# Editing a minibinder against the CRAL-TRIO domain of MOSPD2

The target was the CRAL-TRIO domain of human motile sperm domain-containing protein 2 (MOSPD2).

Target sequence: ESSIPRWLLEIGVIYLHGYDKEGNKLFWIRVKYHVKDQKTILDKKKLIAFWLERYAKRENGKPVTVMFDLSETGINSIDMDFVRFIINCFKVYYPKYLSKIVIFDMPWLMNAAFKIVKTWLGPEAVSLLKFTSKNEVQDYVSVEYLPPHMGGTDPFKY

Its site combined a largely hydrophobic helical stretch, from W108 to W120, with a more polar segment in which M80 lay among N76, D79, D81 and R84. The binder was a helical minibinder of 63 residues.

Starting binder sequence: DRRADQIAFLVYMLRLQARYGGASRAALDRVYRAFRDALRRHGASDSELARFRRAFERFLRSL

In silico complex, binder last:
């Protein structure tokens, strides 16, 4: 339908690559590449739909695991409106396709913020949230699918 | 100032609470107390906690 701007695809803020230890596809959201811009919210919706439809065609609708990579993000750069938007997109459009949400490199301050985010989510989504450090993320994703900054060996570059 | 950035972020989260989760005084007070306690657990001094309290009070007046 409407085309997604190529620059948005190319920066790799959202992409699919690899699998978690349960065989679910990894849906990557790299927060450091997120641009706080309300004018692009429709394009970001299209980007999510683009990747999820591409996944659905290839994987027969198996669930995904969302990877929120917060590394290298200054606290003033964090866009919780965008985080809320992503979570709501899964709740509304793909409710059966969310296995878990893994949040990487979350400082203690984000744990405090999570108490707020929990009140915007339903109980199902709350039960799916996993907050991880470098040592903990390996409980969910094998090192072969983790980038080096997460303690992995995946050579993939988007 | 790292603490000032943290306080600004927590006030930002209070603003989002008012936008998305309801602006009742009880709800905002509950969130404020949780944030204050987290700041205290992570080494905020009494003066830093007072700065956060004042920022919260300014935020309430802005509603």
């Amino acid at each position: 339908e409407s085309s997604i701007p190529r620059w948005l695809l190319e920066i790799g803020v959202i992409y699919l690559h690899g699998y978690d230890k349960e065989g679910n596809k990894l849906f990557w959201i790299r927060v450091k590449y997120h641009v706080k811009d309300q004018k692009t919210i429709l394009d970001k919706k299209k980007l999510i739909a683009f990747w999820l439809e591409r996944y659905a065609k290839r994987e027969n609708g198996k669930p995904v695991t969302v990877m929120f990579d917060l590394s290298e993000t200054g606290i003033n750069s964090i866009d919780m409106d965008f985080v809320r938007f992503i979570i709501n997109c899964f709740k509304v459009y793909y409710p059966k396709y969310l296995s878990k949400i893994v949040i990487f490199d979350m400082p203690w301050l984000m744990n405090a913020a999570f108490k707020i985010v929990k009140t915007w989510l339903g109980p199902e989504a709350v039960s799916l949230l996993k907050f991880t450090s470098k040592n903990e993320v390996q409980d969910y994703v094998s090192v072969e699918y983790l980038p080096p900054h997460m303690g992995g060996t995946d050579p993939f570059k988007y | 100032d790292r603490r000032a950035d943290q306080i600004a972020f927590l006030v930002y989260m209070l603003r989002l609470q008012a936008r998305y989760g309801g602006a009742s005084r009880a709800a905002l007070d509950r969130v404020y107390r949780a944030f204050r306690d987290a700041l205290r657990r992570h080494g905020a001094s009494d003066s830093e906690l007072a700065r956060f309290r004042r920022a919260f009070e300014r935020f309430l007046r802005s509603l």

All structures and outcomes here came from computation, and none was checked by experiment. Each trial was made on, and compared with, the best design so far, called the parent.

## Trial 1: L16E+A38E

L16E+A38E was predicted to be harmless but no better, and was not kept. In binder helix 1, E16 traded leucine's contact with target W120 for a salt bridge to target R84, while sitting near the like-charged D81. These effects may have cancelled. In helix 2, position 38 shifted from target W108 to A112.

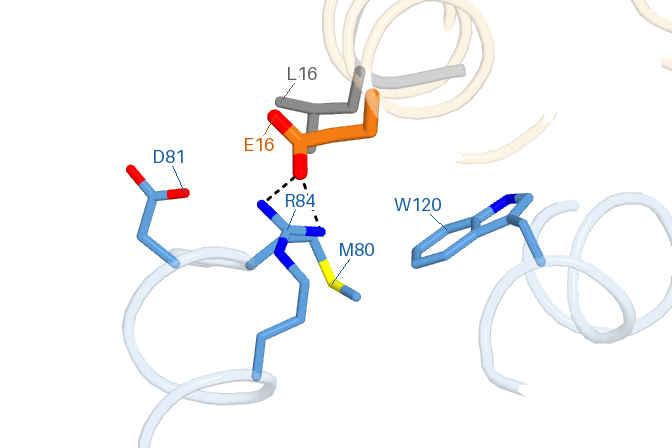
L16E beside target M80, D81, R84 and W120, with the old side chain gray, the new one orange and target residues blue. Each close-up shows one of several predicted models, with close polar atoms joined by dashes; the discussion ignores those that don't recur across predictions.

## Trial 2: Y12N+G21F

The prediction for Y12N+G21F was neutral, so the parent stayed. Shortening binder Y12 removed its packing and backbone hydrogen bond with target M80. Further along helix 1, F21 rested against target T119 and W120, where glycine had only grazed W120, perhaps offsetting the loss.

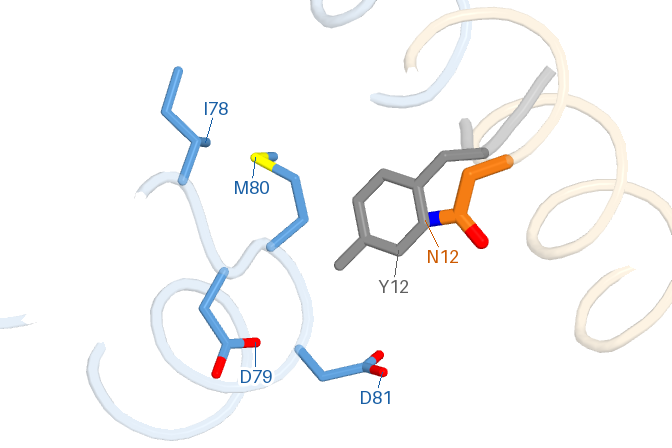
Y12N near target I78, D79, M80 and D81.

## Trial 3: L16E+A38E+H42R

L16E+A38E+H42R was modelled as harmless, without displacing the parent. Binder E16 again paired with target R84 close to D81. In helix 2, R42 lay against target W108 as histidine had, suggesting that a flat guanidinium group could stand in for the ring.

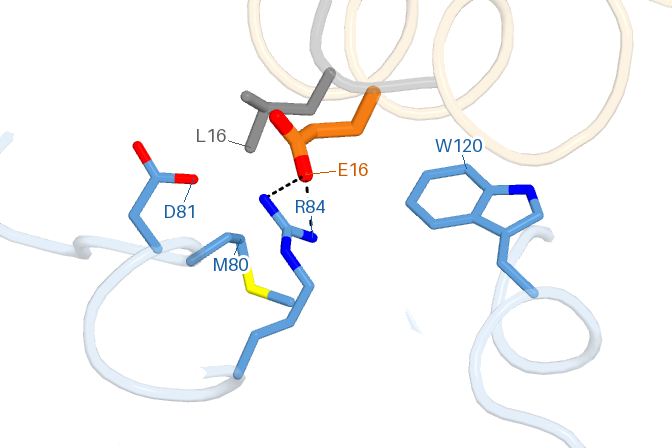
L16E among target M80, D81, R84 and W120.

## Trial 4: L16E+A38E+F52L

L16E+A38E+F52L was predicted to be helpful and became the parent. Only F52L distinguished it from trial 1, yet neither side chain at this helix 3 position had a lasting target contact. Leucine may have changed how the binder's helices settled together. Binder E16 still bridged to target R84, while E38 met target W108 and L109 and hydrogen-bonded to N111. Binder F35 and L39 also reached target L109.

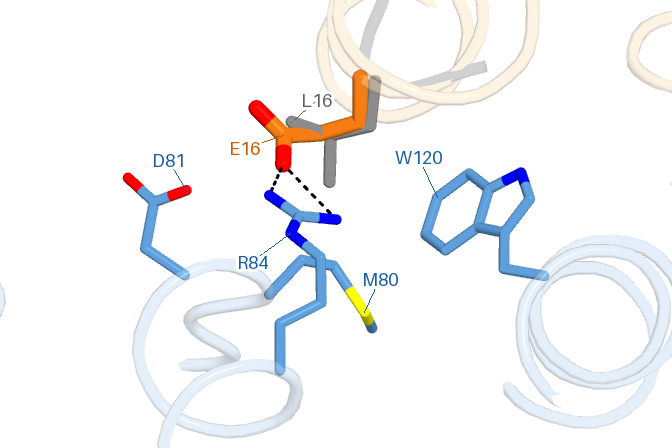
L16E with target M80, D81, R84 and W120.

## Trial 5: R19M+H42M

R19M+H42M was computed to be harmful and was dropped. Binder M19 lost arginine's marginal contact with target D81, and neighbouring binder Y20 lost its hydrogen bond to that residue. Binder M42 still touched target W108. Removing a positive charge near the aspartate may have mattered, but neither edit was tested alone.

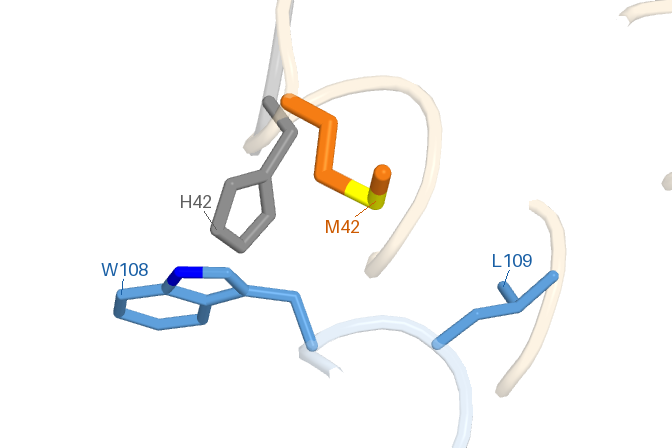
H42M beside target W108 and L109.

## Trial 6: Q6F+F35W

Predicted to be very harmful, Q6F+F35W was discarded. In the parent, Q6 touched target L109, and F35 covered target L109 and A112. Larger rings may have crowded this patch, although the variant could not be placed reliably enough to tell.

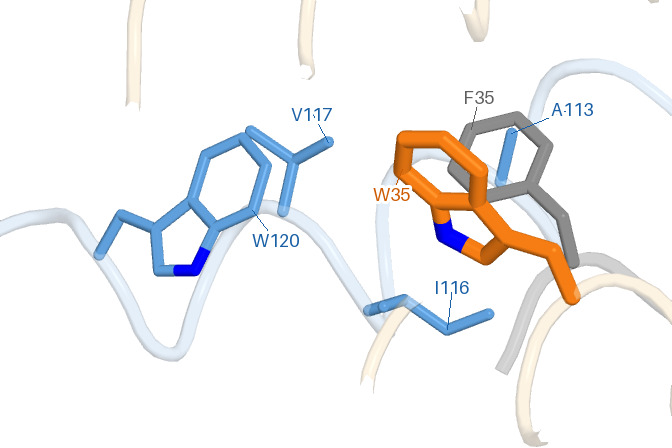
F35W with target A113, I116, V117 and W120, the parent overlaid on the variant.

## Trial 7: Q17F+Y20Q+H42F

Q17F+Y20Q+H42F came out as severely harmful in the prediction, and the parent stood. Binder Q17 had brushed target I116 and W120, binder Y20 had engaged target D81 and R84, and binder H42 had leaned on target W108. With the new binding geometry uncertain, no single edit could be blamed.

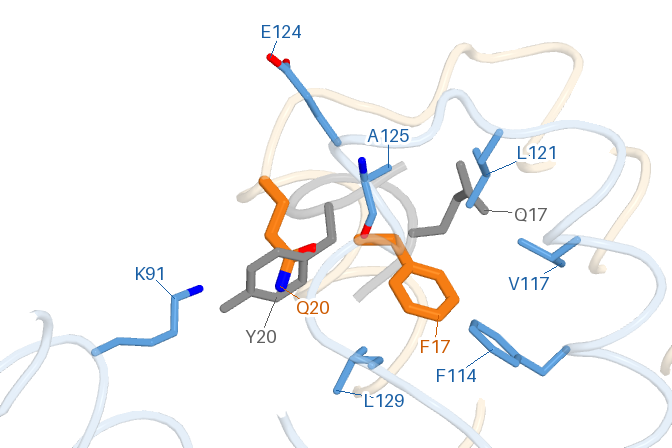
Q17F+Y20Q with target residues including F114, V117 and L121, the parent overlaid on the variant.

## Trial 8: L10F+V11A

L10F+V11A was predicted to be helpful and was carried forward. Neither helix 1 position held a consistent target contact before or after. Binder Q6 gained packing against target W108, but the contacts did little to explain the improvement.

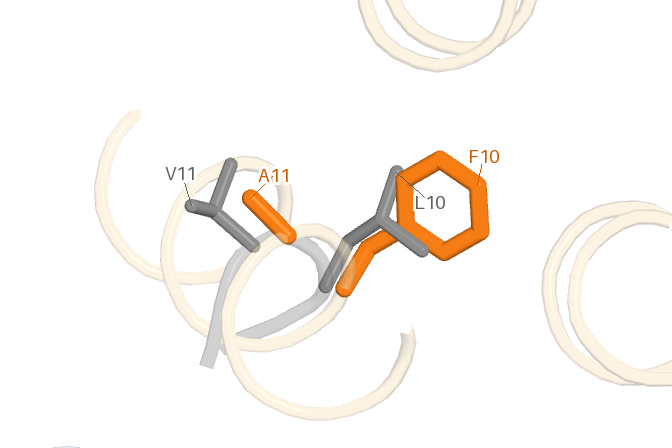
L10F+V11A, with no target residue near enough to draw.

## Trial 9: Q6L+Q17V+H42I

Modelling marked Q6L+Q17V+H42I as very harmful, and it was set aside. Aliphatic side chains replaced binder Q6 and H42, both against target W108, and binder Q17, by now hydrogen-bonded to target W120. Valine's side chain could not make that bond, but no dependable complex emerged to show the cause.

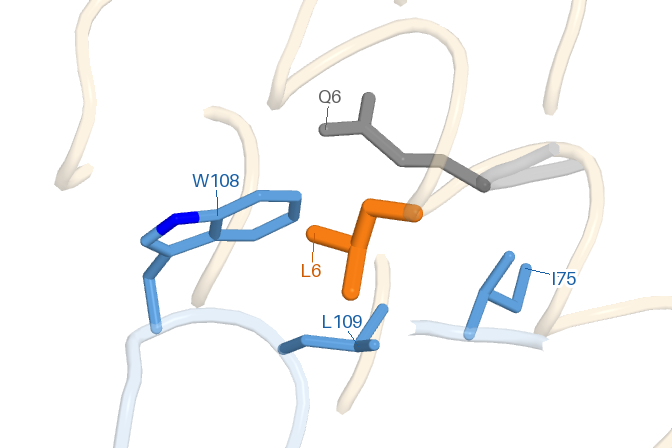
Q6L near target I75, W108 and L109.

## Trial 10: M13D+H42N

M13D+H42N was predicted to be strongly harmful and was not kept. Binder M13 had nestled among target M80, A113 and W120, while binder H42 had touched target W108. The variant's placement was uncertain. Burying a carboxylate in a hydrophobic patch was a plausible cost, though H42N may have contributed.

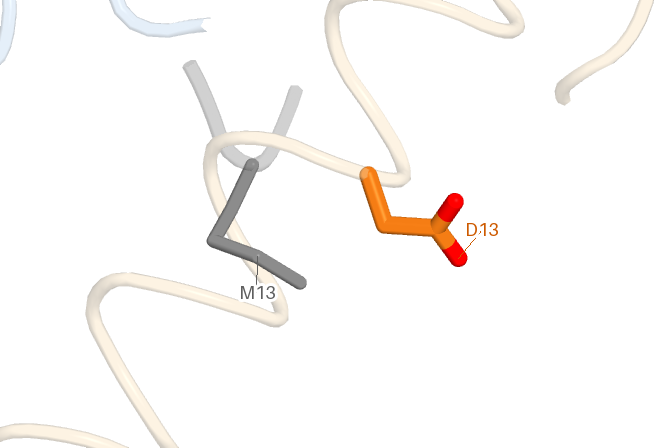
M13D with the parent overlaid on the variant and no target residue near enough to draw.

## Trial 11: Y20N+A34N

Y20N+A34N appeared harmless in the prediction and left the parent in place. Binder N20 lost tyrosine's hydrogen bond to target D81, but kept the one to R84 and still touched W120. In helix 2, N34 extended alanine's contact with target A112 to K115. Both positions seemed to tolerate a small amide.

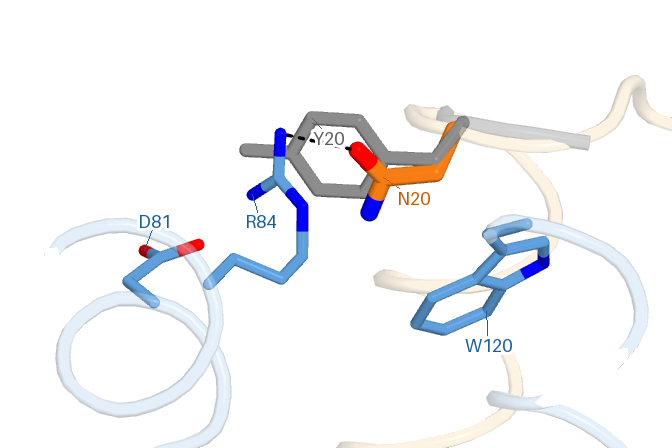
Y20N beside target D81, R84 and W120.

## Trial 12: I7V+F10L

The computed effect of I7V+F10L was neutral, and it was not adopted. Neither position engaged the target steadily, though binder Q6 lost its contact with target W108. That leucine could return at position 10 hinted that V11A had mattered more in trial 8, although I7V clouded the comparison.

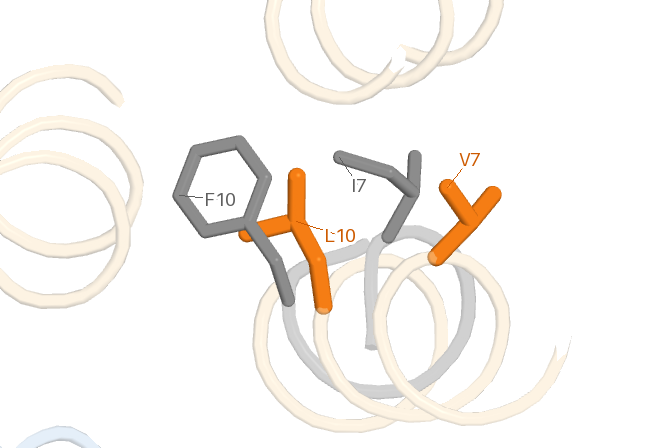
I7V+F10L, with no target residue within drawing range.

## Trial 13: Y12F+V31W

Y12F+V31W was predicted to be very harmful and was dropped. Binder F12 lacked the hydroxyl that had bonded to the backbone of target M80, and binder W31 added bulk where valine had met target I116. No trustworthy geometry resulted. Since trial 2 had tolerated losing that bond, albeit alongside G21F, crowding at position 31 seemed the likelier cause.

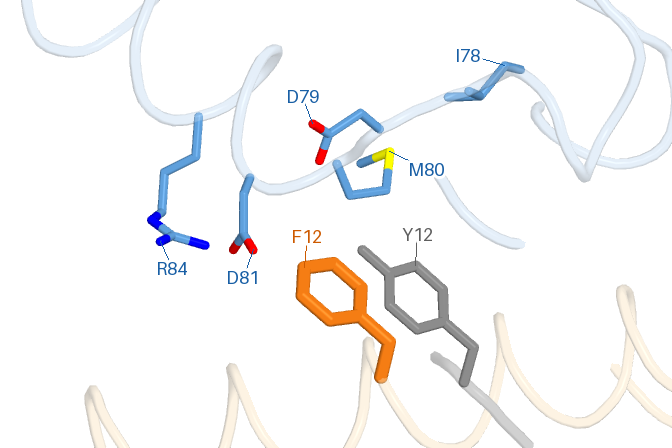
Y12F near target I78, D79, M80, D81 and R84.

## Trial 14: M13E+Y20N

Computed to be severely harmful, M13E+Y20N was discarded. Its new contacts could not be read with confidence. Y20N, facing target D81 and R84, had been tolerated in trial 11, so suspicion fell on M13E. As in trial 10, an acid had replaced the methionine lying against target M80, A113 and W120.

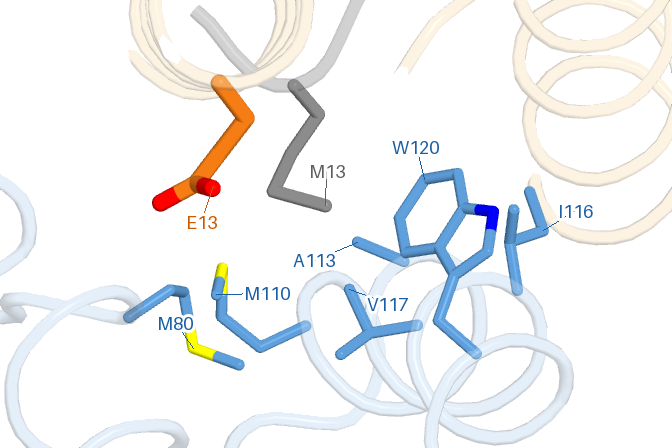
M13E among target M80, M110, A113, I116, V117 and W120.

## Trial 15: Y20F+A34W

Y20F+A34W was predicted to be harmless, and the parent remained. Binder F20 stayed against target R84 and W120 without tyrosine's hydrogen bonds, and binder W34 spread from target A112 onto K115 and I116. Binder E38 lost its bond to target N111. Added packing may have balanced the lost polar contacts.

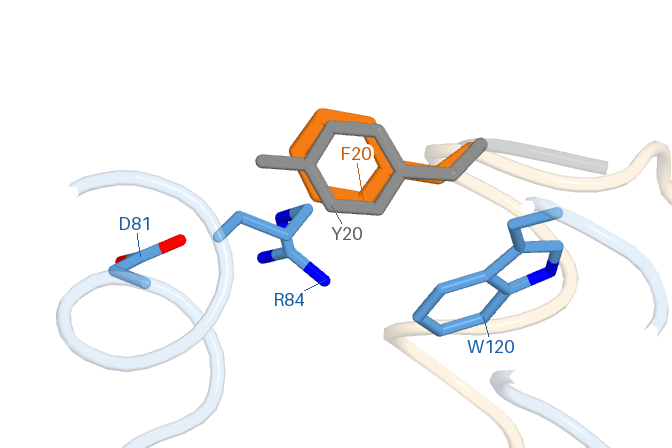
Y20F beside target D81, R84 and W120.

## Trial 16: F9I+Y20K+H42Y

The prediction for F9I+Y20K+H42Y was strongly harmful, so it was not kept. Binder F9 had spanned target I75, I78, L109, M110 and A113, a space isoleucine might not fill. Y20K also put a positive charge near target R84, and H42Y enlarged the ring at target W108. Without a reliable placement, these explanations remained guesses.

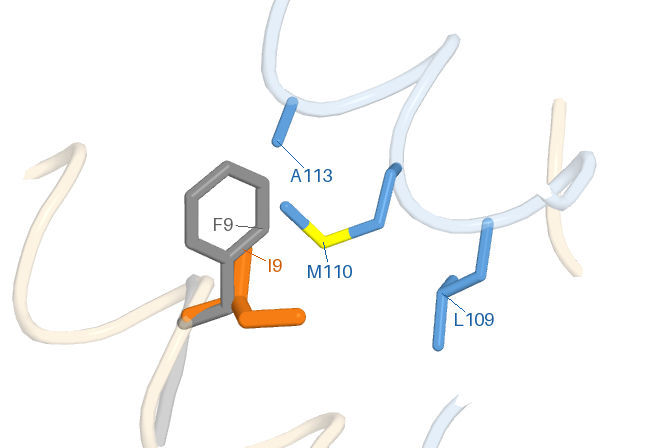
F9I with target L109, M110 and A113, the parent overlaid on the variant.

## Trial 17: E16L+R41E

E16L+R41E was predicted to be slightly helpful and became the parent. Restoring binder L16 removed an acid beside target D81 and gave packing against target M80, D81 and W120. Binder R41 had sat near the like-charged target K115, whereas E41 formed no persistent contact. Relief of either repulsion could have accounted for the small gain.

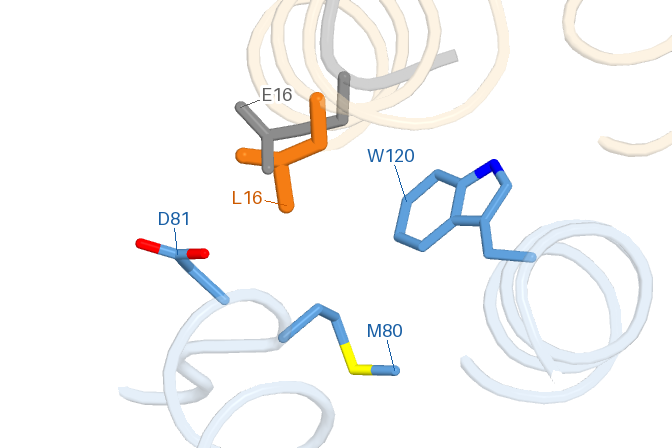
E16L beside target M80, D81 and W120.

## Trial 18: A18V+R36Y

A18V+R36Y was modelled as neutral and was not carried forward. These positions, in helices 1 and 2, had no regular target contact before or after, which fitted the lack of change.

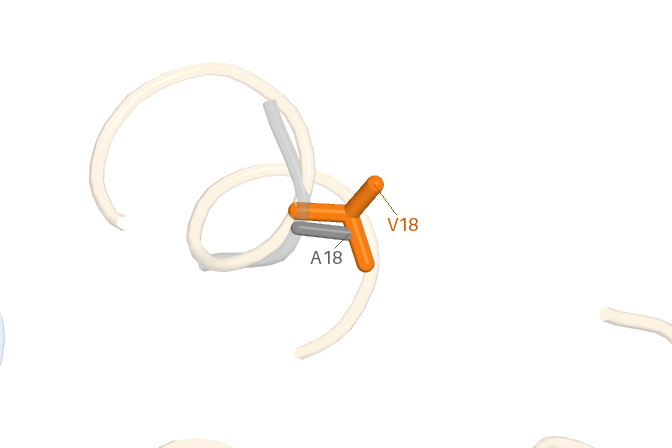
A18V, with no target residue close enough to show.

## The resulting design

The best design came from trial 17 and carried L10F+V11A+A38E+R41E+F52L. It was predicted to be far better than the start, with moderate confidence in its interface.

Final binder sequence: DRRADQIAFFAYMLRLQARYGGASRAALDRVYRAFRDELREHGASDSELARLRRAFERFLRSL

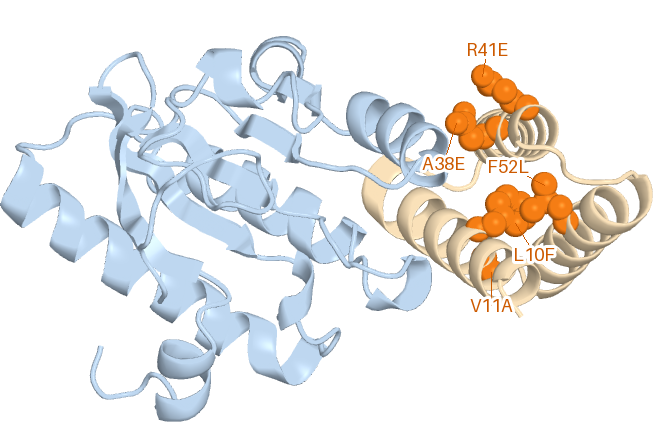
The whole final complex, with the target pale blue, the binder pale orange and side chains that differ from the start as orange spheres.

## What this target wanted from a binder

The predictions favored a hydrophobic face on binder helix 1: aromatic F9 against target I75, L109 and A113, with nonpolar M13 and, less strictly, L16 against target M80 and W120. Around them, binder D5, Y12, Q17 and Y20 supplied hydrogen bonds, although position 20 also accepted asparagine or phenylalanine.

On helix 2, the favored design kept compact V31 against target I116, hydrophobic F35 and L39 against target L109, and E38 bonded to target N111. Histidine or arginine at binder position 42 suited target W108. Smaller side chains away from the interface, L52 and possibly A11, were also favored.

The predictions argued most consistently against an acid at binder position 13. More tentatively, because the edits came in combinations, they disfavored shrinking binder F9, placing tryptophan at 31 or 35, making 6 or 17 hydrophobic, and leaving like charges beside target D81 or K115.